# Editing a minibinder against acylphosphatase

The target was acylphosphatase from a Chloroflexota bacterium.

Target sequence: MKIVSILINGKVQGVGFRAFVLGCANSRGLIGWVKNLRDGRVNIVAGGSEHDLDVFLAAVKSGPPGSKVNHIIVDEVQYDERLNNGLQNFVVVGR

Starting binder sequence: SEEEEELVKLLPPEDQEQYRQMRALYDFFKSQFLQALKESKNGEADPSTPEEEEAMAQQVEQFREQIEAWVKKKLAEAKAQ

Structure prediction before any mutation:
Amino acid sequence: MKIVSILINGKVQGVGFRAFVLGCANSRGLIGWVKNLRDGRVNIVAGGSEHDLDVFLAAVKSGPPGSKVNHIIVDEVQYDERLNNGLQNFVVVGR
Amino acid sequence: SEEEEELVKLLPPEDQEQYRQMRALYDFFKSQFLQALKESKNGEADPSTPEEEEAMAQQVEQFREQIEAWVKKKLAEAKAQ
């Protein structure tokens, strides 16, 4: 189990980025949320297995068509035992 | 909680270490939730709806409940010995 906080700079607001992130998170059963920051960045908090988060992060770095990811800052905490996911999953803030 | 932390001291050292790791993970997740609420209220991020905030809060609470259930299980196992 791992929780990450991701800050993304670039052309990432107004380009369908949060919806893209939701799709990626749901396909991996991740918990967490994504939101736009006032300064033009996107913040993601995501929880899941290390493998699923690695695949998720690679997808986020590519982004949807029309986006451009310039810089990513990742902050993380890891625990090596299993914890169950709830039924309620990823949240898009500001919809 | 303080009560939970005192009870964990009754467990074997390896279980105490696992508890500390789970708490660190929970504390980080909770801190991210509280930061997200603050950013939305202060205008530093898009405003959140009550429904969105409740969904986020439920994820954090479910995580805490799993830790509590794990501690209760370990205490019961220790008593059965």
């Amino acid at each position: 189990m791992k929780i990450v906080s991701i800050l993304i700079n670039g052309k990432v607001q107004g380009v369908g980025f949060r919806a893209f992130v939701l799709g990626c998170a749901n396909s991996r059963g991740l918990i967490g949320w994504v939101k736009n920051l006032r300064d033009g960045r996107v913040n993601i908090v995501a929880g899941g297995s290390e493998h699923d988060l690695d695949v998720f992060l690679a997808a986020v770095k590519s982004g949807p068509p029309g986006s451009k990811v310039n810089h990513i800052i990742v902050d993380e905490v890891q625990y090596d035992e299993r914890l169950n996911n709830g039924l309620q999953n990823f949240v898009v803030v500001g919809r | 909680s303080e009560e939970e932390e005192e009870l964990v001291k009754l467990l074997p050292p390896e279980d105490q270490e696992q508890y500390r790791q789970m708490r660190a993970l929970y504390d980080f997740f909770k801190s991210q939730f509280l930061q997200a609420l603050k950013e939305s209220k202060n205008g530093e991020a898009d405003p959140s709806t009550p429904e969105e905030e409740e969904a986020m809060a439920q994820q954090v609470e479910q995580f805490r409940e799993q830790i509590e259930a794990w501690v209760k299980k370990k205490l019961a196992e220790a008593k059965a010995q």

All structures and binding effects here were computed, not measured, and could be mistaken.

## 1. Q18I and Q59I

Predicted affinity following Q18I and Q59I turned out lower than for the starting design, which remained the parent sequence. Binder I18 rested against target Y79, which Q18 had only grazed. Binder Q59 had hydrogen-bonded to the target backbone at G32 and N89, whereas I59 offered those residues and I31 only nonpolar contact. A β-branched side chain may have suited these loops poorly.

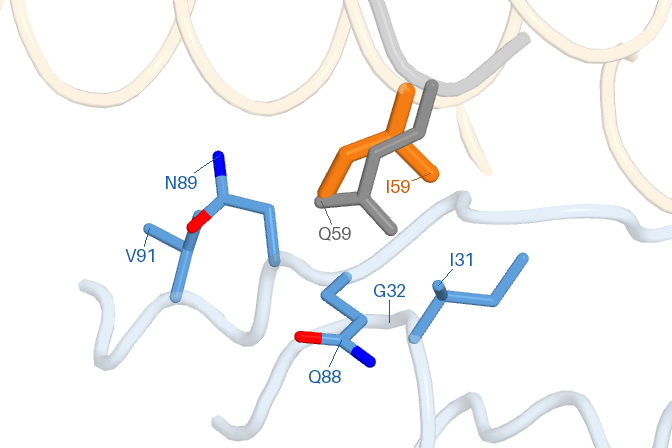
Q59I, with the old side chain gray, the new one orange, and target residues including I31, G32 and N89 blue. Throughout, dashed lines are the polar contacts of just the one model drawn; only those that persist from model to model count as bonds in the text.

## 2. Q35E and D46Y

Against the parent sequence, Q35E with D46Y likely lost on predicted binding. Binder position 35 had little contact before or after. Binder Y46 kept the backbone hydrogen bond to target N36 and lay against L37 and R38, but gave up aspartate's salt bridge with target R18. The added surface may not have repaid the missing charge pair.

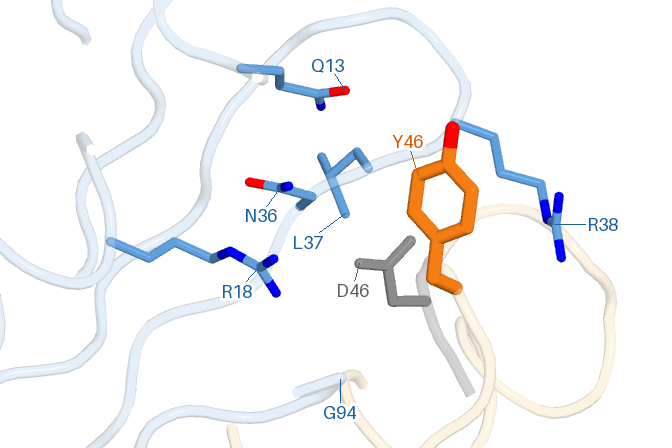
D46Y beside target R18, N36, L37 and R38.

## 3. A45Q, E52H and M56Y

In the A45Q, E52H and M56Y variant, modelled recognition of the target was far poorer than in the parent sequence. Binder A45 had touched target K35 and L37, while binder E52 and M56 had shared target V91 and V93. The variant could not be placed reliably, so crowding by the bulkier side chains was only a possibility.

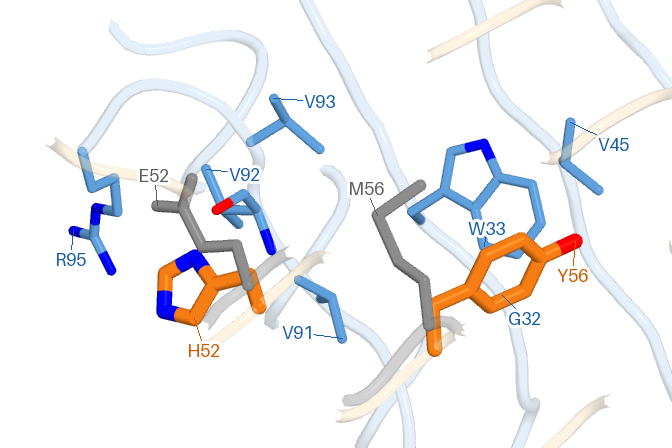
E52H and M56Y laid onto the parent's pose, near target W33, V91 and V93.

## 4. F33M, P47N and E52R

The F33M, P47N and E52R variant lost much of its predicted affinity. Binder F33 had met target W33, binder P47 had been peripheral, and binder E52 had hydrogen-bonded to the target backbone at G94 and R95. No dependable pose emerged, though removing an aromatic contact and reversing a charge were both plausible costs.

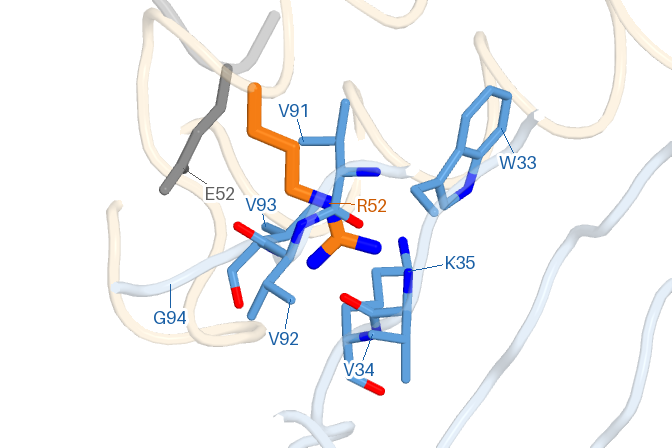
E52R overlaid on the parent's pose, near target V91, V93 and G94.

## 5. M22G, L25A and Q66N

Together, M22G, L25A and Q66N rendered the binder stickier toward the target in the prediction, and all three were carried forward. Binder L25 had touched target M1, K2, I3, V77 and Y79; A25 kept only Y79. Binder G22 largely gave up methionine's contacts with target Y79 and L83.

The shorter binder N66 hydrogen-bonded to the target backbone at L83 and N85 instead of N84. Elsewhere, binder F28 gained target S5, binder Q62 gained target L87, and binder F63 reached target Y79 as binder Q21 left it. Trimming may have let the helices settle differently, but no edit could be credited alone.

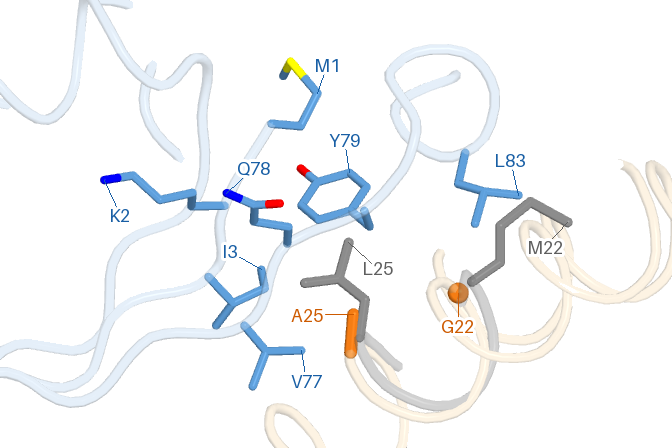
L25A and M22G beside target I3, V77, Y79 and L83.

## 6. F28L, F29M and E52L

Taken together, F28L, F29M and E52L appeared to strongly disfavor modelled binding relative to the new parent sequence. Binder L28 lost target S5 and D75 while gaining E76, and binder M29 lost target V45. Binder L52 could not make glutamate's hydrogen bond to target G94. Thinner coverage of the strands and a released loop may have added up.

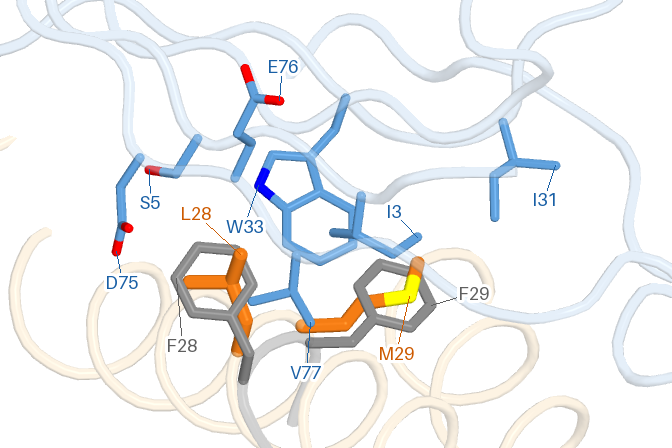
F28L and F29M facing target I3, S5, W33 and V77.

## 7. A36L, Q59R and I67K

Computed affinity following A36L, Q59R and I67K turned out far lower. Binder L36 reached target W33 but lost its backbone hydrogen bond to K35. Binder R59 kept the bond to target N89 but not G32, and binder K67 withdrew from target L83. Placing a charge beside that leucine may have been costly.

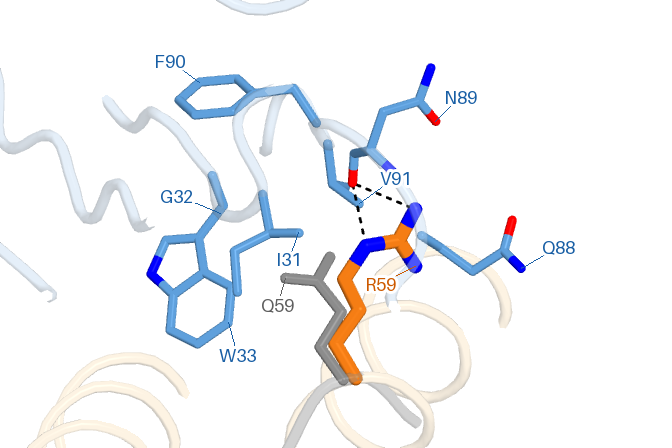
Q59R among target G32, Q88, N89 and V91.

## 8. F29M and A45M

Against the parent sequence, F29M with A45M likely lost heavily on predicted binding. Binder M29 again missed target V45, and binder M45 left target L37. Its neighbors E44 and D46 lost their backbone pairing with target R38 and N36, suggesting that a long side chain at position 45 disturbed the binder loop.

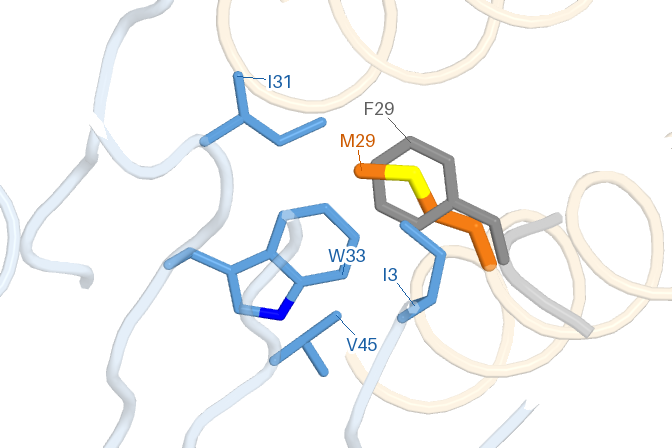
F29M beside target I3, I31, W33 and V45.

## 9. F28I, M56Y and I67Y

In the F28I, M56Y and I67Y variant, predicted recognition was far poorer than in the parent sequence. Binder F28 had covered target I3, S5, D75 and V77, while binder M56 and I67 had met target W33 and L83, respectively. Three nonpolar contacts were reshaped at once, and without a trustworthy pose the cause stayed unresolved.

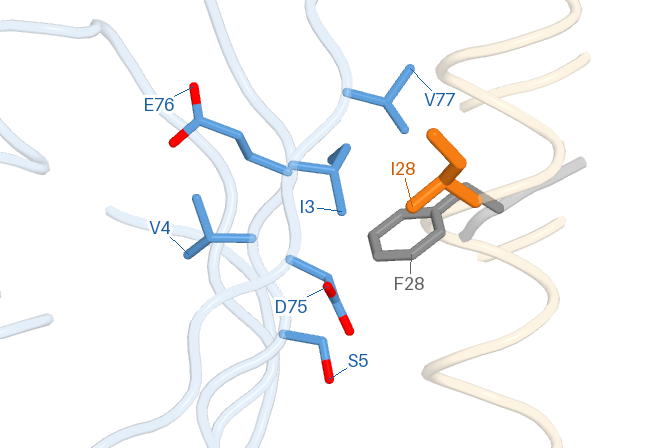
F28I laid onto the parent's pose, over target I3, S5, D75 and V77.

## 10. A45T and E52S

The A45T and E52S variant lost predicted affinity. Binder T45 hydrogen-bonded to the backbone of target N36, but binder D46 lost its own bond there. Binder S52 only brushed target V91 and V92; serine was probably too short to lie along the valines and reach target G94 as glutamate had.

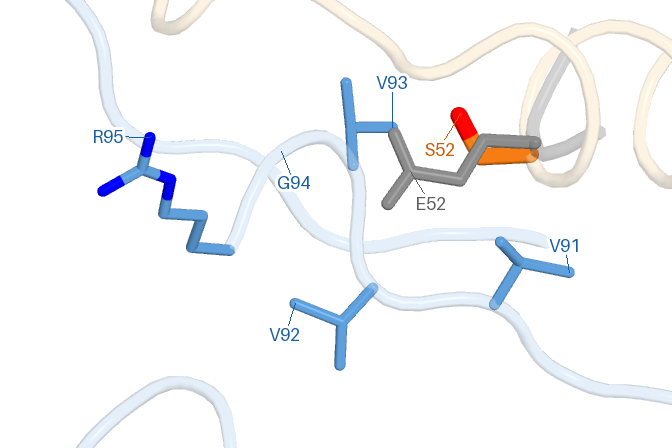
E52S alongside target V91 through R95.

## 11. F29N and F63Y

F29N with F63Y rendered the binder far less sticky in the prediction. Binder F29 had sat among target I3, I31, W33 and V45, and binder F63 among target Y79, L83 and L87. The variant's placement was uncertain, but polar groups would be expected to suit these greasy patches poorly, since burying them costs hydrogen bonds to water.

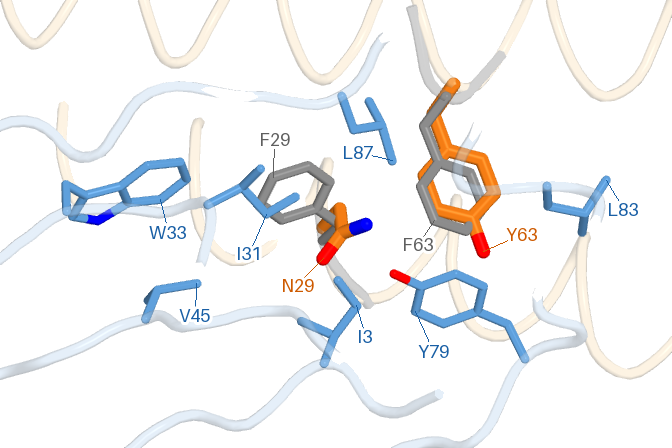
F63Y and F29N overlaid on the parent's pose, near target I3, W33, Y79 and L87.

## 12. F29M, E52F and I67V

As a set, F29M, E52F and I67V appeared to disfavor computed binding severely. No reliable arrangement was found to explain why. Binder F52 lacked the carboxylate that had bonded to target G94, and binder M29 and V67 offered less bulk toward target V45 and L83.

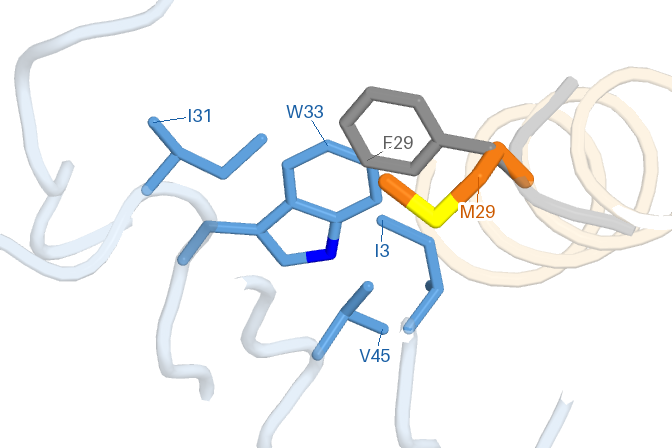
F29M laid onto the parent's pose, near target I3, I31, W33 and V45.

## 13. E44G, N66T and W70L

Predicted affinity following E44G, N66T and W70L turned out about unchanged, and the parent sequence was retained. Binder T66 still hydrogen-bonded to target N85, and binder L70 still touched target L83. Binder G44 lost its backbone bond to target R38, but binder E39 bonded there, giving up its salt bridge with target K35, which binder S40 now hydrogen-bonded. These exchanges may have balanced.

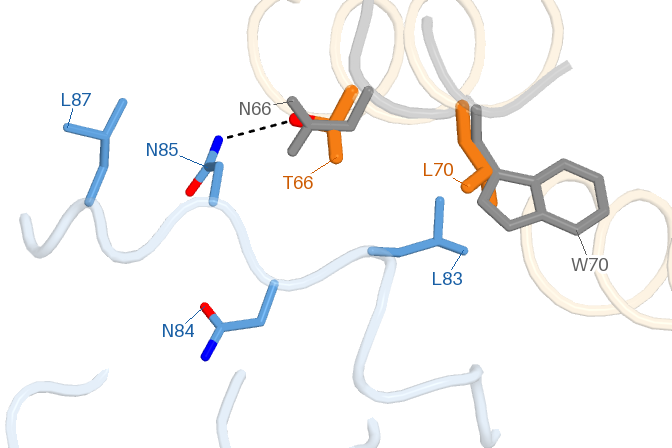
N66T and W70L beside target L83, N84 and N85.

## 14. F29M, E44D and Q59M

Against the parent sequence, F29M, E44D and Q59M likely tied on predicted binding and were not kept. Binder D44 preserved the backbone pairing with target R38, while binder M29 again lost target V45. Binder M59 traded glutamine's hydrogen bonds for contact with target I31, G32, W33 and N89 and a backbone bond to N85. Flexible methionine may have compensated, or F29M may have cost little.

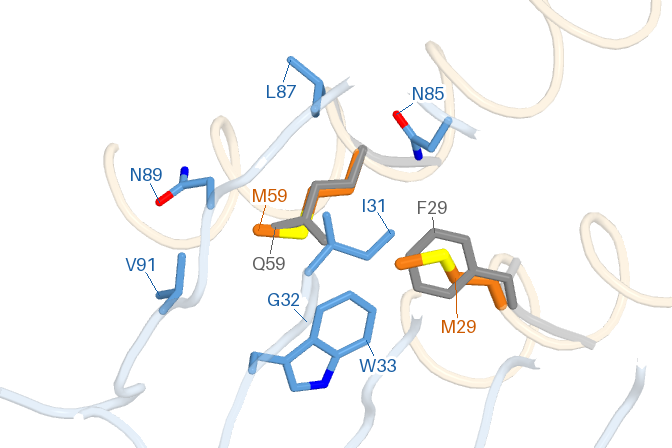
Q59M and F29M near target I31, G32, W33 and N89.

## 15. F29V, Q32F and I67F

In the F29V, Q32F and I67F variant, modelled recognition was far poorer than in the parent sequence. Binder V29 reached only target I3, losing I31, W33 and V45. Binder F32 lost glutamine's hydrogen bond to target S5, while binder F67 stayed on target L83. An underfilled hydrophobic patch and an unpartnered serine were plausible causes.

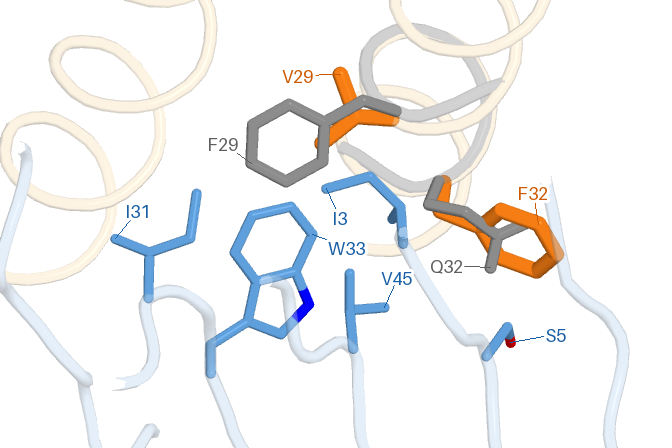
Q32F and F29V facing target I3, S5, W33 and V45.

## 16. F28L, E44R and F63L

The F28L, E44R and F63L variant lost computed affinity. Binder R44 kept the backbone pairing with target R38 despite its reversed charge. Binder L28 lost target S5 and D75, and binder L63 lost target Y79 and L83, suggesting that leucine could not span what the aromatic rings had covered.

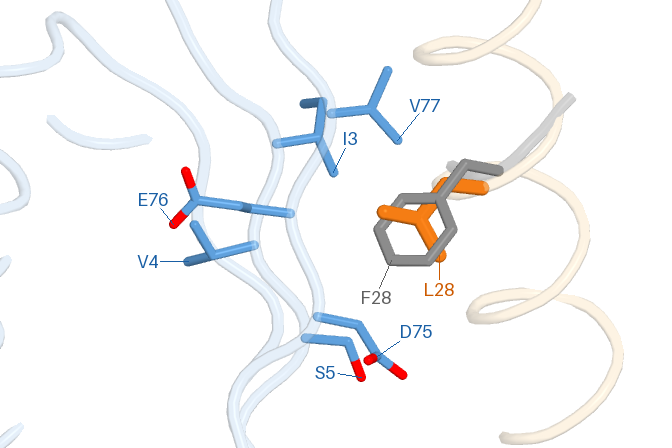
F28L over target I3, S5, D75, E76 and V77.

## 17. Q18I and W70F

Q18I with W70F rendered the binder stickier in the prediction, and this variant became the parent sequence. Binder I18 gave up glutamine's hydrogen bond to target D80 but stayed against it and added L83. Binder F70 touched target L83 as tryptophan had.

A more nonpolar setting for that leucine may have helped, although neither edit was isolated. Q18I had also appeared in the unsuccessful first variant, where it had a different companion edit and parent and met target Y79 instead.

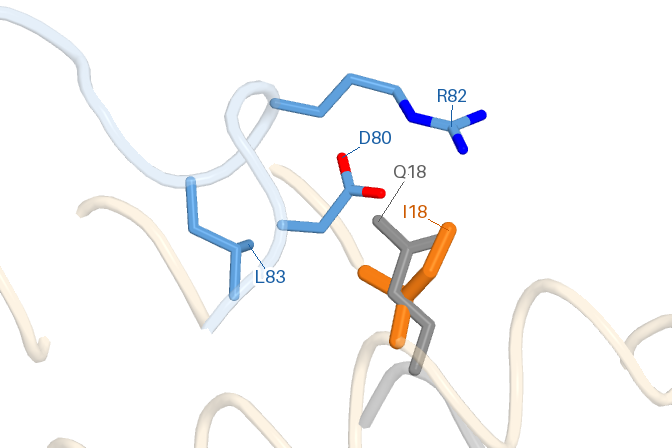
Q18I beside target D80, R82 and L83.

## 18. A25L and D46S

Taken as a pair, A25L and D46S appeared to strongly disfavor predicted binding. Binder A25 had fitted against target V77 and Y79, and binder D46 had paired with target R18. With no credible pose for the variant, the restored bulk and the missing charge both remained suspects.

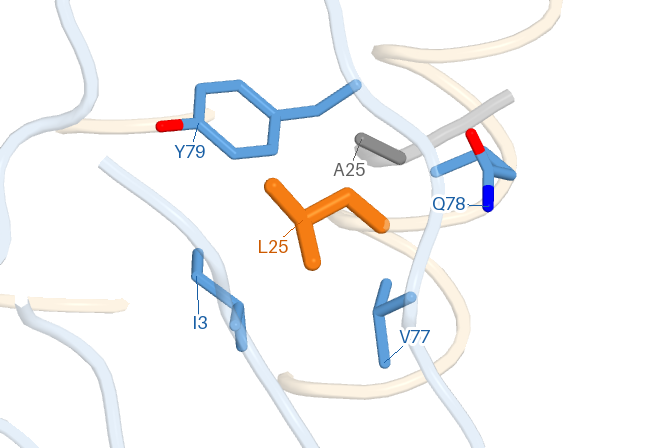
A25L laid onto the parent's pose, near target I3, V77 and Y79.

## 19. F28L, D46E and Q59I

Modelled affinity following F28L, D46E and Q59I turned out lower. Binder E46 kept the salt bridge with target R18 but lost the backbone pairing with N36, hinting that length mattered alongside charge. Binder L28 shifted to target S5 and V45 as binder Q32 lost its bond to S5. Binder I59 again replaced hydrogen bonds with nonpolar contact.

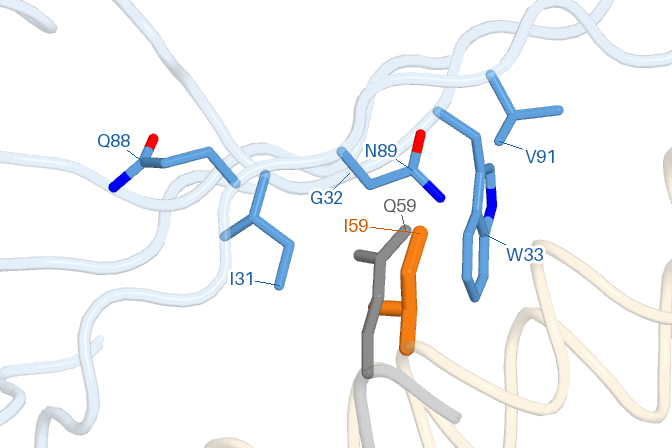
Q59I among target I31, G32, W33 and N89.

## What the predictions favored

The best design was variant 17, carrying Q18I, M22G, L25A, Q66N and W70F. It was predicted to bind far better than the start, with a confidently modelled interface.

Final binder sequence: SEEEEELVKLLPPEDQEIYRQGRAAYDFFKSQFLQALKESKNGEADPSTPEEEEAMAQQVEQFRENIEAFVKKKLAEAKAQ

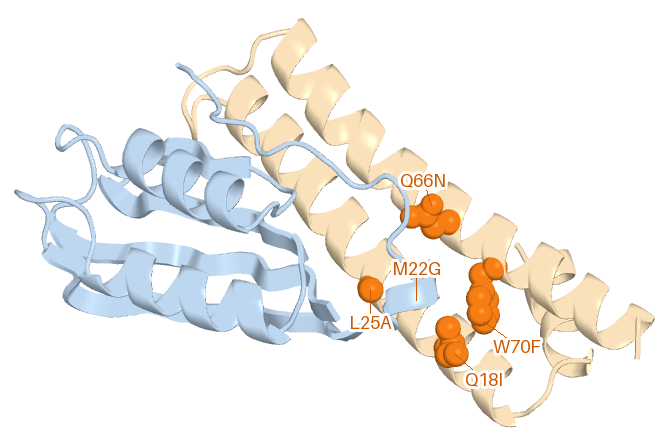
The final complex, with the target pale blue, the binder pale orange, and side chains that differ from the start as orange spheres.

The predictions favored phenylalanines at binder positions 28, 29 and 33 over the target surface around I3, W33 and V45, with binder Q32 bonding to target S5. Around target Y79, L83 and L87, they favored small binder residues at 22 and 25, nonpolar ones at 18, 63, 67 and 70, and a short hydrogen-bonding side chain at 66.

In the binder loop, they favored a small A45 and an aspartate at 46, engaging both target R18 and the N36 backbone. Binder E52 and M56 held the target segment around V91, while binder position 44 seemed more permissive and 59 accepted methionine in one combination.

Because edits always came in groups, the warnings remained inferences. The predictions argued against shrinking binder F28 or F63, putting small or polar residues at 29, enlarging A45 or M56, and replacing D46 or E52.